The target is a SecC motif-containing protein from Aeromonadales: MRCHCHSQLLFSDCCQPYLSGLLPAPTPIALMRSRYTAFVLADGDYLLATWHPATKEQLCAHELAAAGRSCEWLGLKIIFSRTDTATEQGVVEFKARYKEQGKVAVLHEQSYFERVQGNWRYKDGVLNPPKIPANQPCPCGKLQDGRIKKYKHCCAQH

The starting design is a 65-residue minibinder: GEEEIIEALEEEIEELAEIIERMMRRMRRRGGKNDQYELFLLYILQHRYERLKEEYEERKRRARQ

Structure prediction before any mutation:
């Protein structure tokens, strides 16, 4: 079956190895996708296990599973991502569509990730972040001819 | 049957109420300075809770007739 995270890969080739515990998610974007899939599947244990210990507060797996079951998840779109392996930090901005009582809504988050003891963890995020100006350097940092590409010519094309 | 459905609704409603109360208590302790993600989770849970309460009351009303 195709993966719940809308990567267009098979589930077995995308999120399943991470959710099953076979492999840790190798990048912030892989972790973000697997956590989205965990919400779809109401896998609160995975969500909690991949949460940054400094920011998980007193959330528990039961609460996270209940949240996942409380709406119908319709799809995921990555806006941009950036990973800095030297500082072990990452950011992924995404939109997740969901349906509640027949109404479609969007969870739009810029999520921050850090490595903790070798494994990527979700730390915190900003909901409804500011629109990325078309002419600014793309936040993903991709270079062309030694300069960061403009957003309109880079991640805006996704 | 209908009685088992009503009991399942009641159990889920009680579970959500406990979760929501615990989350709101944590938020009050921090003076409302919470992660926006936690606020989104609370919103989703509150909506689910209200919907289940409406369904429960409707089914209870029909059962009394």
């Amino acid at each position: 079956m195709r993966c719940h995270c809308h990567s267009q890969l098979l589930f077995s080739d995308c999120c399943q190895p991470y959710l099953s515990g076979l492999l840790p998610a190798p990048t912030p974007i892989a972790l973000m996708r697997s956590r989205y899939t965990a919400f779809v599947l109401a896998d609160g244990d995975y969500l909690l296990a991949t949460w940054h210990p400094a920011t998980k507060e007193q959330l528990c797996a039961h609460e996270l599973a209940a949240a996942g079951r409380s709406c119908e998840w319709l799809g995921l779109k990555i806006i941009f991502s950036r990973t800095d392996t030297a500082t072990e930090q990452g950011v992924v901005e995404f939109k997740a569509r969901y349906k509640e009582q027949g109404k479609v809504a969007v969870l739009h988050e810029q999520s921050y990730f850090e490595r903790v003891q070798g494994n990527w963890r979700y730390k915190d995020g900003v909901l409804n972040p500011p629109k990325i100006p078309a002419n600014q350097p793309c936040p993903c940092g991709k270079l062309q001819d030694g300069r960061i590409k403009k957003y309109k010519h880079c991640c805006a094309q996704h | 049957g209908e009685e088992e459905i009503i009991e399942a609704l009641e159990e889920e409603i009680e579970e959500l109420a406990e979760i929501i109360e615990r989350m709101m208590r944590r938020m009050r302790r921090r003076g409302g300075k919470n992660d926006q993600y936690e606020l989104f989770l609370l919103y989703i849970l509150q909506h689910r809770y209200e919907r289940l309460k409406e369904e429960y009351e409707e089914r209870k009303r029909r059962a009394r007739q």

The binder lays two helices against the target. The first meets a polar stretch around target Glu57, His62 and Glu63, while the second crosses Ala66, Ala67 and an aromatic patch that includes Phe39, Trp73 and Tyr98. All structures and binding outcomes here are computed predictions, with no experimental measurement behind them. Each mutant is made from the best design so far, and only improvements are carried forward.

Q: What does Q36V do at the start of the binder's second helix?

A: The mutant is inferior by the score. Gln36 rests against target Leu127 and hydrogen-bonds to its backbone. A valine side chain cannot make that bond, which may be why the binder is no longer placed reliably.

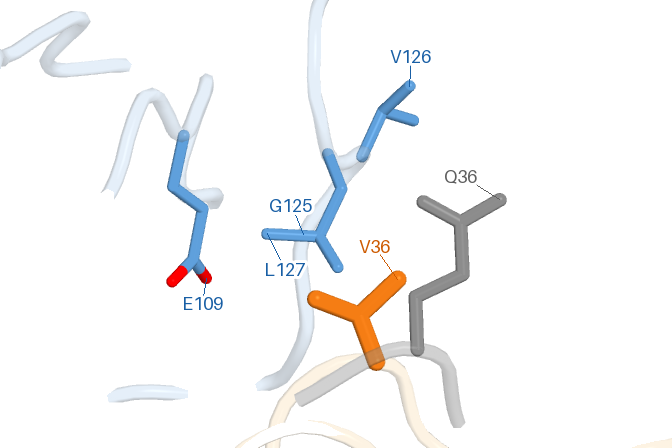
Q36V, with the old side chain in gray, the new one in orange, and target Gly125, Val126 and Leu127 in blue. The close-ups each come from a single predicted structure, whose polar contacts are dashed; the text follows the consensus of the predictions, so the two can differ.

Q: How does E15T fare in the first helix?

A: By the score, it is inferior to the starting design. Glu15 touches and hydrogen-bonds to target His62. Threonine may be too short to do the same, and the mutant's position is uncertain.

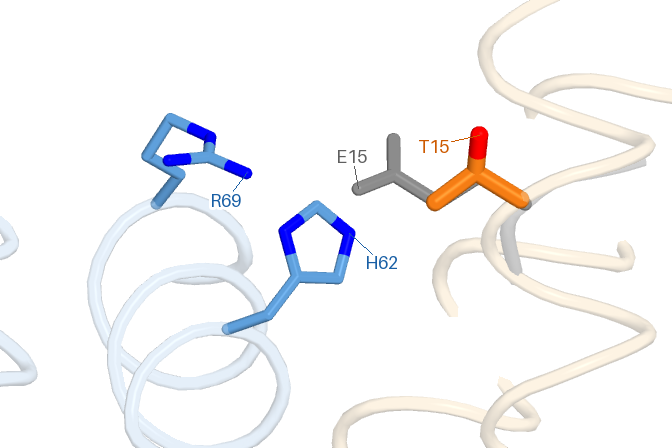
E15T beside target His62 and Arg69.

Q: What happens with Y37Q, early in the second helix?

A: It is far superior by the score and becomes the best design so far. Tyr37 lies against target Phe39, Trp51 and Tyr122. Glutamine keeps the Tyr122 contact and hydrogen-bonds to target Arg35 and Glu109, suggesting that an amide satisfies polar partners the ring leaves unused. Binder Asp35 also gains a hydrogen bond to target Tyr122.

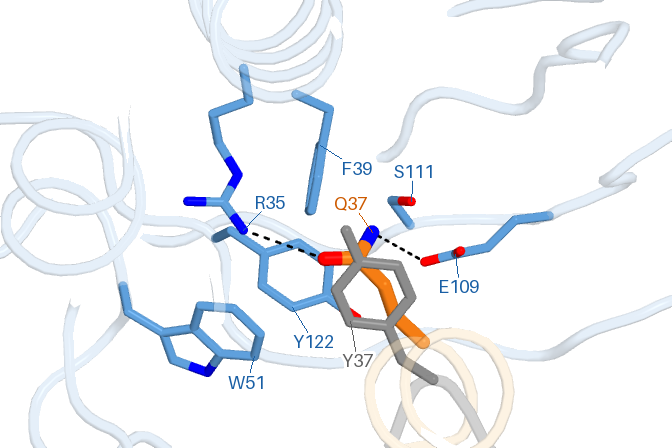
Y37Q among target Arg35, Phe39, Trp51, Glu109 and Tyr122.

Q: With Gln37 in place, what about E38M next door?

A: This mutant is inferior by the score. Glu38 leans on target Leu59, whereas methionine only grazes Leu59 and Glu57. The looser fit may outweigh the polar contacts gained by binder Arg26 and Arg30.

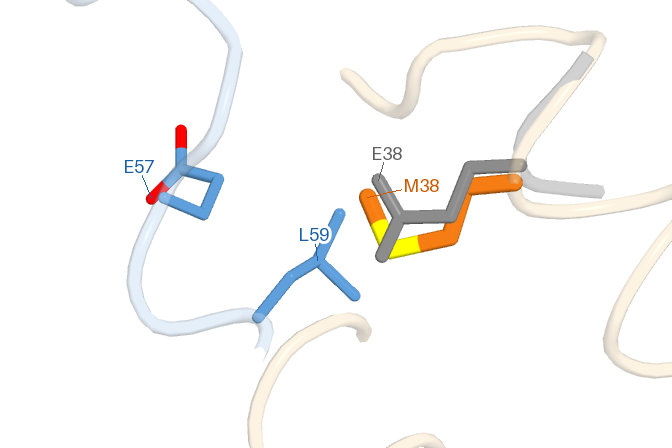
E38M near target Glu57 and Leu59.

Q: What comes of L45F, farther along the second helix?

A: The result is far inferior by the score. Leu45 sits on target Ala66 and Ala67, and with phenylalanine no dependable binding arrangement emerges. The target helix probably passes too close to admit a ring.

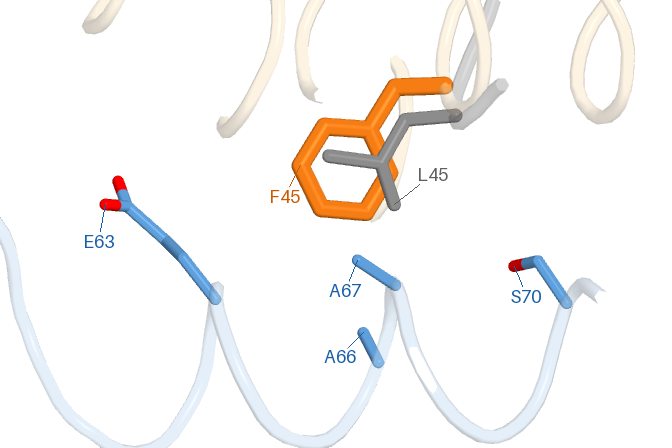
L45F facing target Ala66, Ala67 and Ser70.

Q: And L45W, at the same position?

A: It too is inferior by the score, by a wide margin. Leucine's fit against the two target alanines gives way to an uncertain complex, as expected if space is tight.

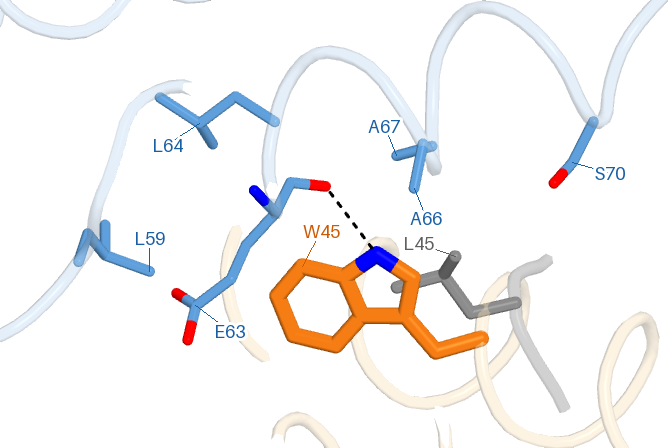
L45W with target Glu63, Leu64, Ala66 and Ala67.

Q: How does the first helix take I19K?

A: The score rates the mutant far inferior. Ile19 nestles against target His62 and Glu63. Lysine might seem a natural partner for that glutamate, but the binder finds no clear placement, suggesting that compact nonpolar packing matters more here.

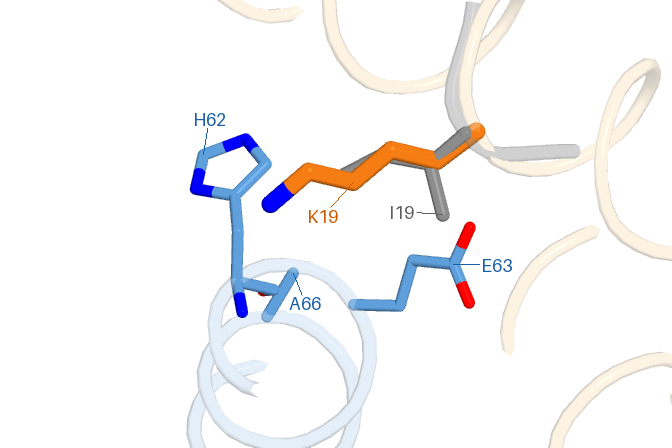
I19K laid onto the earlier design's pose, beside target His62, Glu63 and Ala66.

Q: What is the effect of R51F, later in the second helix?

A: It is about level by the score, so arginine stays. Arg51 forms a salt bridge with target Glu100, hydrogen-bonds to the Ser70 backbone and touches Gln101. Phenylalanine keeps only the Gln101 contact, while binder Arg26 gains a hydrogen bond. Arg51's polar links may therefore add little overall.

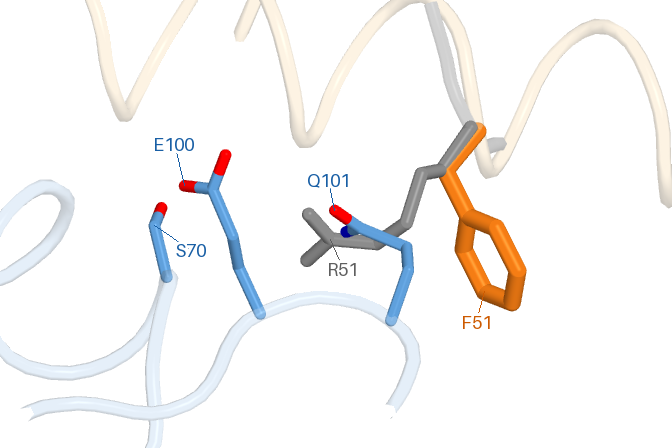
R51F near target Ser70, Glu100 and Gln101.

Q: Where does F40E, in the second helix, leave the design?

A: Far inferior by the score. Phe40 fits against target Trp73, Tyr98 and Leu107. With glutamate the docking becomes doubtful, probably because burying a charge among these largely nonpolar groups is costly.

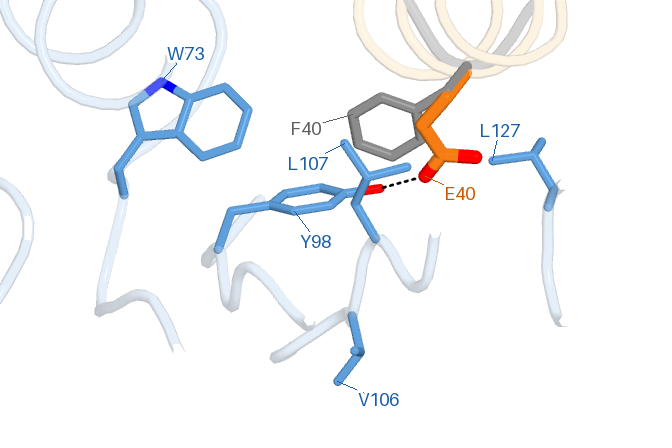
F40E among target Trp73, Tyr98 and Leu107.

Q: What does a smaller side chain do, as in L45A?

A: It makes the design far inferior by the score. Alanine gives up leucine's contacts with target Ala66 and Ala67 and merely brushes Ser70, and binder Gln36 loses its hydrogen bond to target Leu127. Position 45 apparently needs enough bulk to reach across.

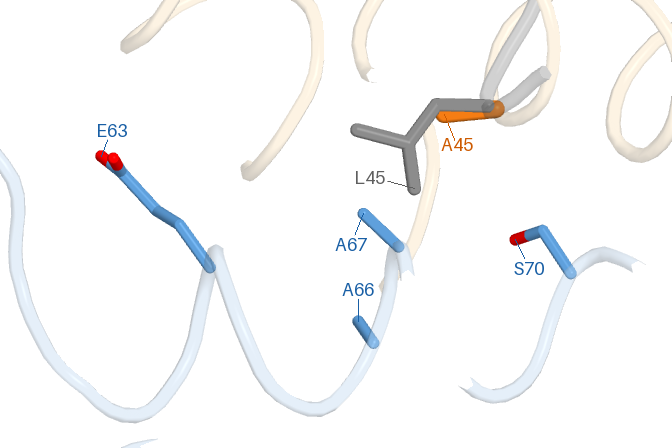
L45A opposite target Ala66, Ala67 and Ser70.

Q: How does R26V play out in the first helix?

A: By the score, the mutant is much inferior. Arg26 lies along target Gln58 and Leu59, while valine makes only glancing contact with Glu57 and Gln58. Lost reach is the likely cause.

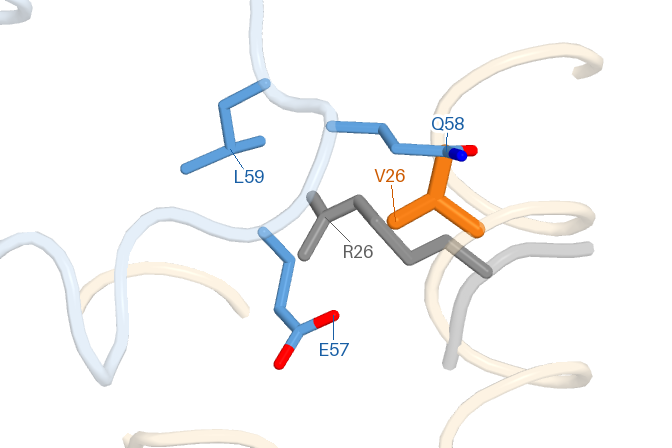
R26V beside target Glu57, Gln58 and Leu59.

Q: What follows from L41W in the second helix?

A: The mutant is far inferior by the score. Tryptophan keeps leucine's contacts with target Phe39 and Ala67 and adds Trp73, but binder Asp35 loses its hold on target Tyr122 and Asp124. The larger ring may shift the binder, so that a local gain costs more elsewhere.

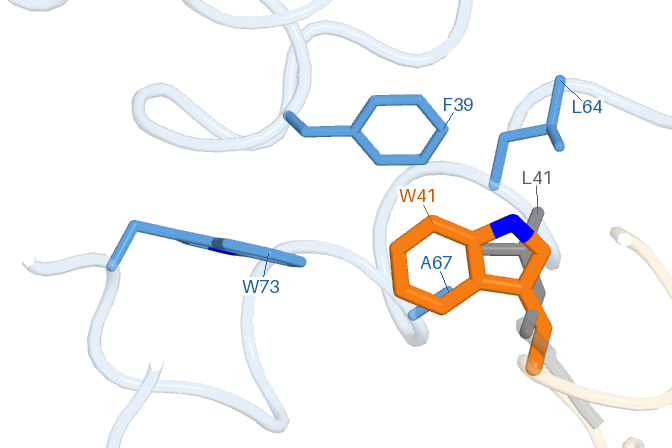
L41W among target Phe39, Leu64, Ala67 and Trp73.

Q: What about R30E, a charge reversal at the end of the first helix?

A: It proves inferior by the score. Both side chains touch target Glu57, but glutamate brings two negative charges together, and they presumably repel.

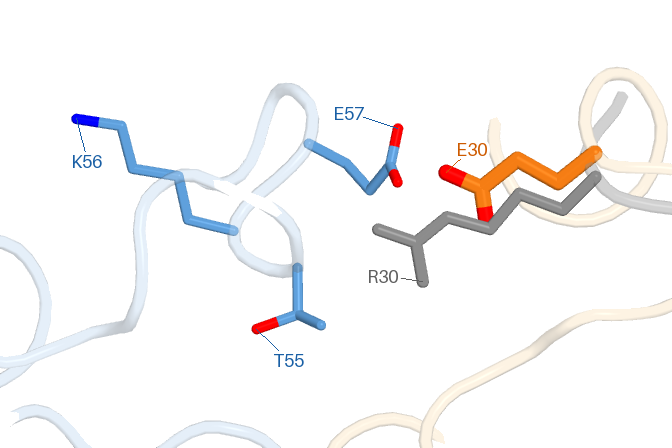
R30E near target Thr55, Lys56 and Glu57.

Q: How does the second helix respond to I44E?

A: The design is far inferior by the score. Ile44 contacts target Ala67, and with glutamate the binder has no well-defined position. This spot likely shields a side chain from water, which suits a hydrocarbon better than a charge.

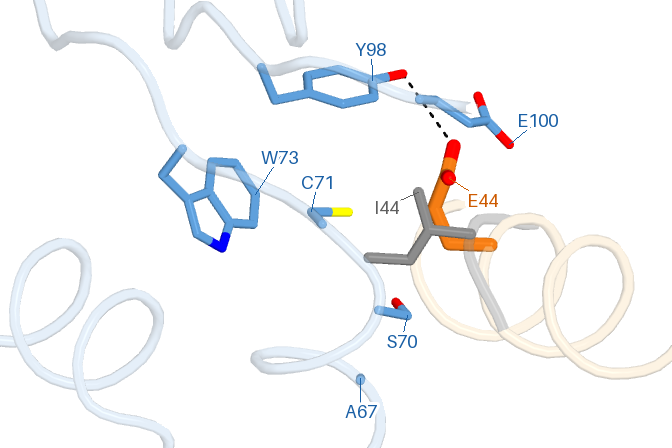
I44E with target Ala67, Ser70, Trp73 and Tyr98.

Q: What happens when F40W swaps one aromatic for another?

A: The score finds it greatly inferior. Tryptophan retains the contacts with target Trp73, Tyr98 and Leu107, adds Cys71 and hydrogen-bonds to Tyr98. However, binder Asp35 parts from target Tyr122, and binder Gln36 from target Val126. As with L41W, extra bulk may disturb the neighboring interface.

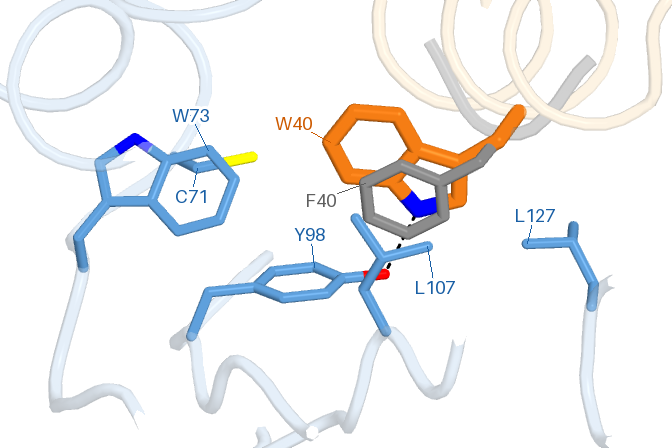
F40W among target Cys71, Trp73, Tyr98 and Leu107.

Q: What does the neutral, polar substitution I44N do?

A: It is far inferior by the score. Isoleucine's packing on target Ala67 again gives way to an unreliable complex, so the trouble here seems to extend beyond charge to polarity in general.

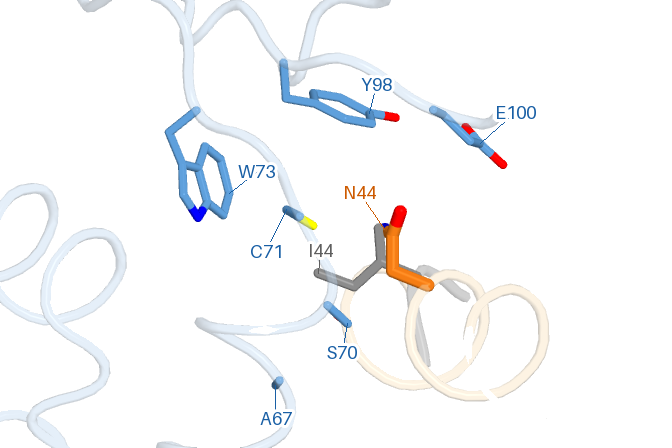
I44N with target Ala67, Ser70, Trp73 and Tyr98.

Q: How does R22Y fare in the first helix?

A: This mutant comes out far inferior by the score. Arg22 forms a salt bridge with target Glu63. Tyrosine has no positive charge to offer, which may explain why the binder's placement becomes unclear.

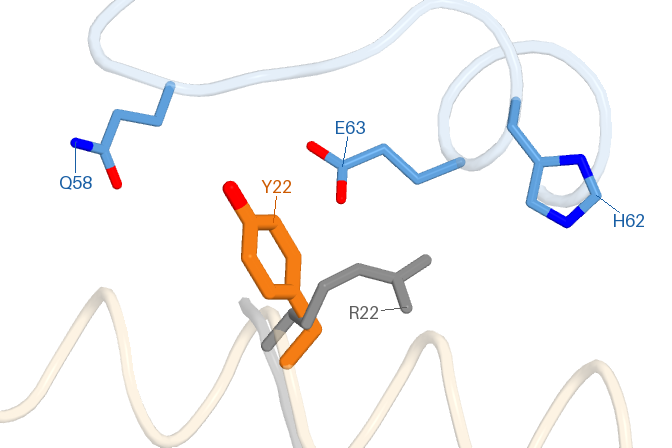
R22Y beside target Gln58, His62 and Glu63.

Q: What does L45I, exchanging leucine for its isomer, do?

A: It is superior by the score and becomes the best design so far. Isoleucine covers the same target Ala66 and Ala67, so its own contacts do not explain the gain. Its branching may adjust how the helices sit: binder Arg26 gains a hydrogen bond to the target Gln58 backbone, Arg30 a salt bridge with target Glu57, and Ile44 a contact with target Ser70.

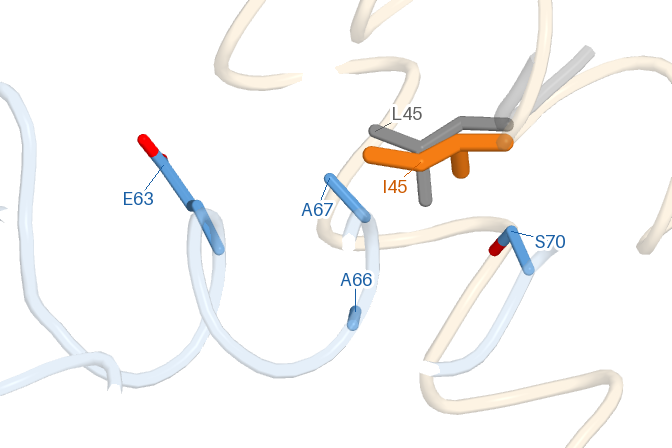
L45I facing target Ala66, Ala67 and Ser70.

The best design overall carries Y37Q/L45I, is far superior to the start by the score, and has a confidently predicted interface: GEEEIIEALEEEIEELAEIIERMMRRMRRRGGKNDQQELFLLYIIQHRYERLKEEYEERKRRARQ

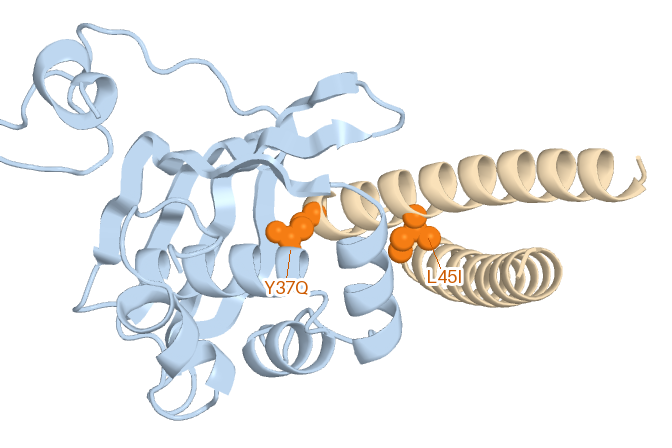
The final complex, with the target in pale blue, the binder in pale orange and the Y37Q/L45I side chains as orange spheres.

Against this target, the predictions favor a closely fitted nonpolar core on the binder's second helix. Phe40 sits on target Trp73, Tyr98 and Leu107, Leu41 on target Phe39 and Ala67, and Ile44 and Ile45 over the target helix around Ala67. Position 45 prefers a medium aliphatic side chain, with isoleucine ahead of leucine.

Beside that core, they favor hydrogen-bonding amides: Gln37 for target Arg35 and Glu109, and Gln36 for the target Leu127 backbone. The first helix does best with nonpolar Ile19 and long, positive arginines at 22, 26 and 30, facing the target from Glu57 to Glu63. Binder Glu15 and Glu38 outperform the replacements tried, while position 51 tolerates phenylalanine.

The predictions disfavor charged or polar residues in the core, lysine at 19, tryptophan at 40 or 41, a ring or an alanine at 45, and a negative charge at 30. Added contacts alone are a poor guide, since a larger side chain can touch more of the target and still weaken predicted binding.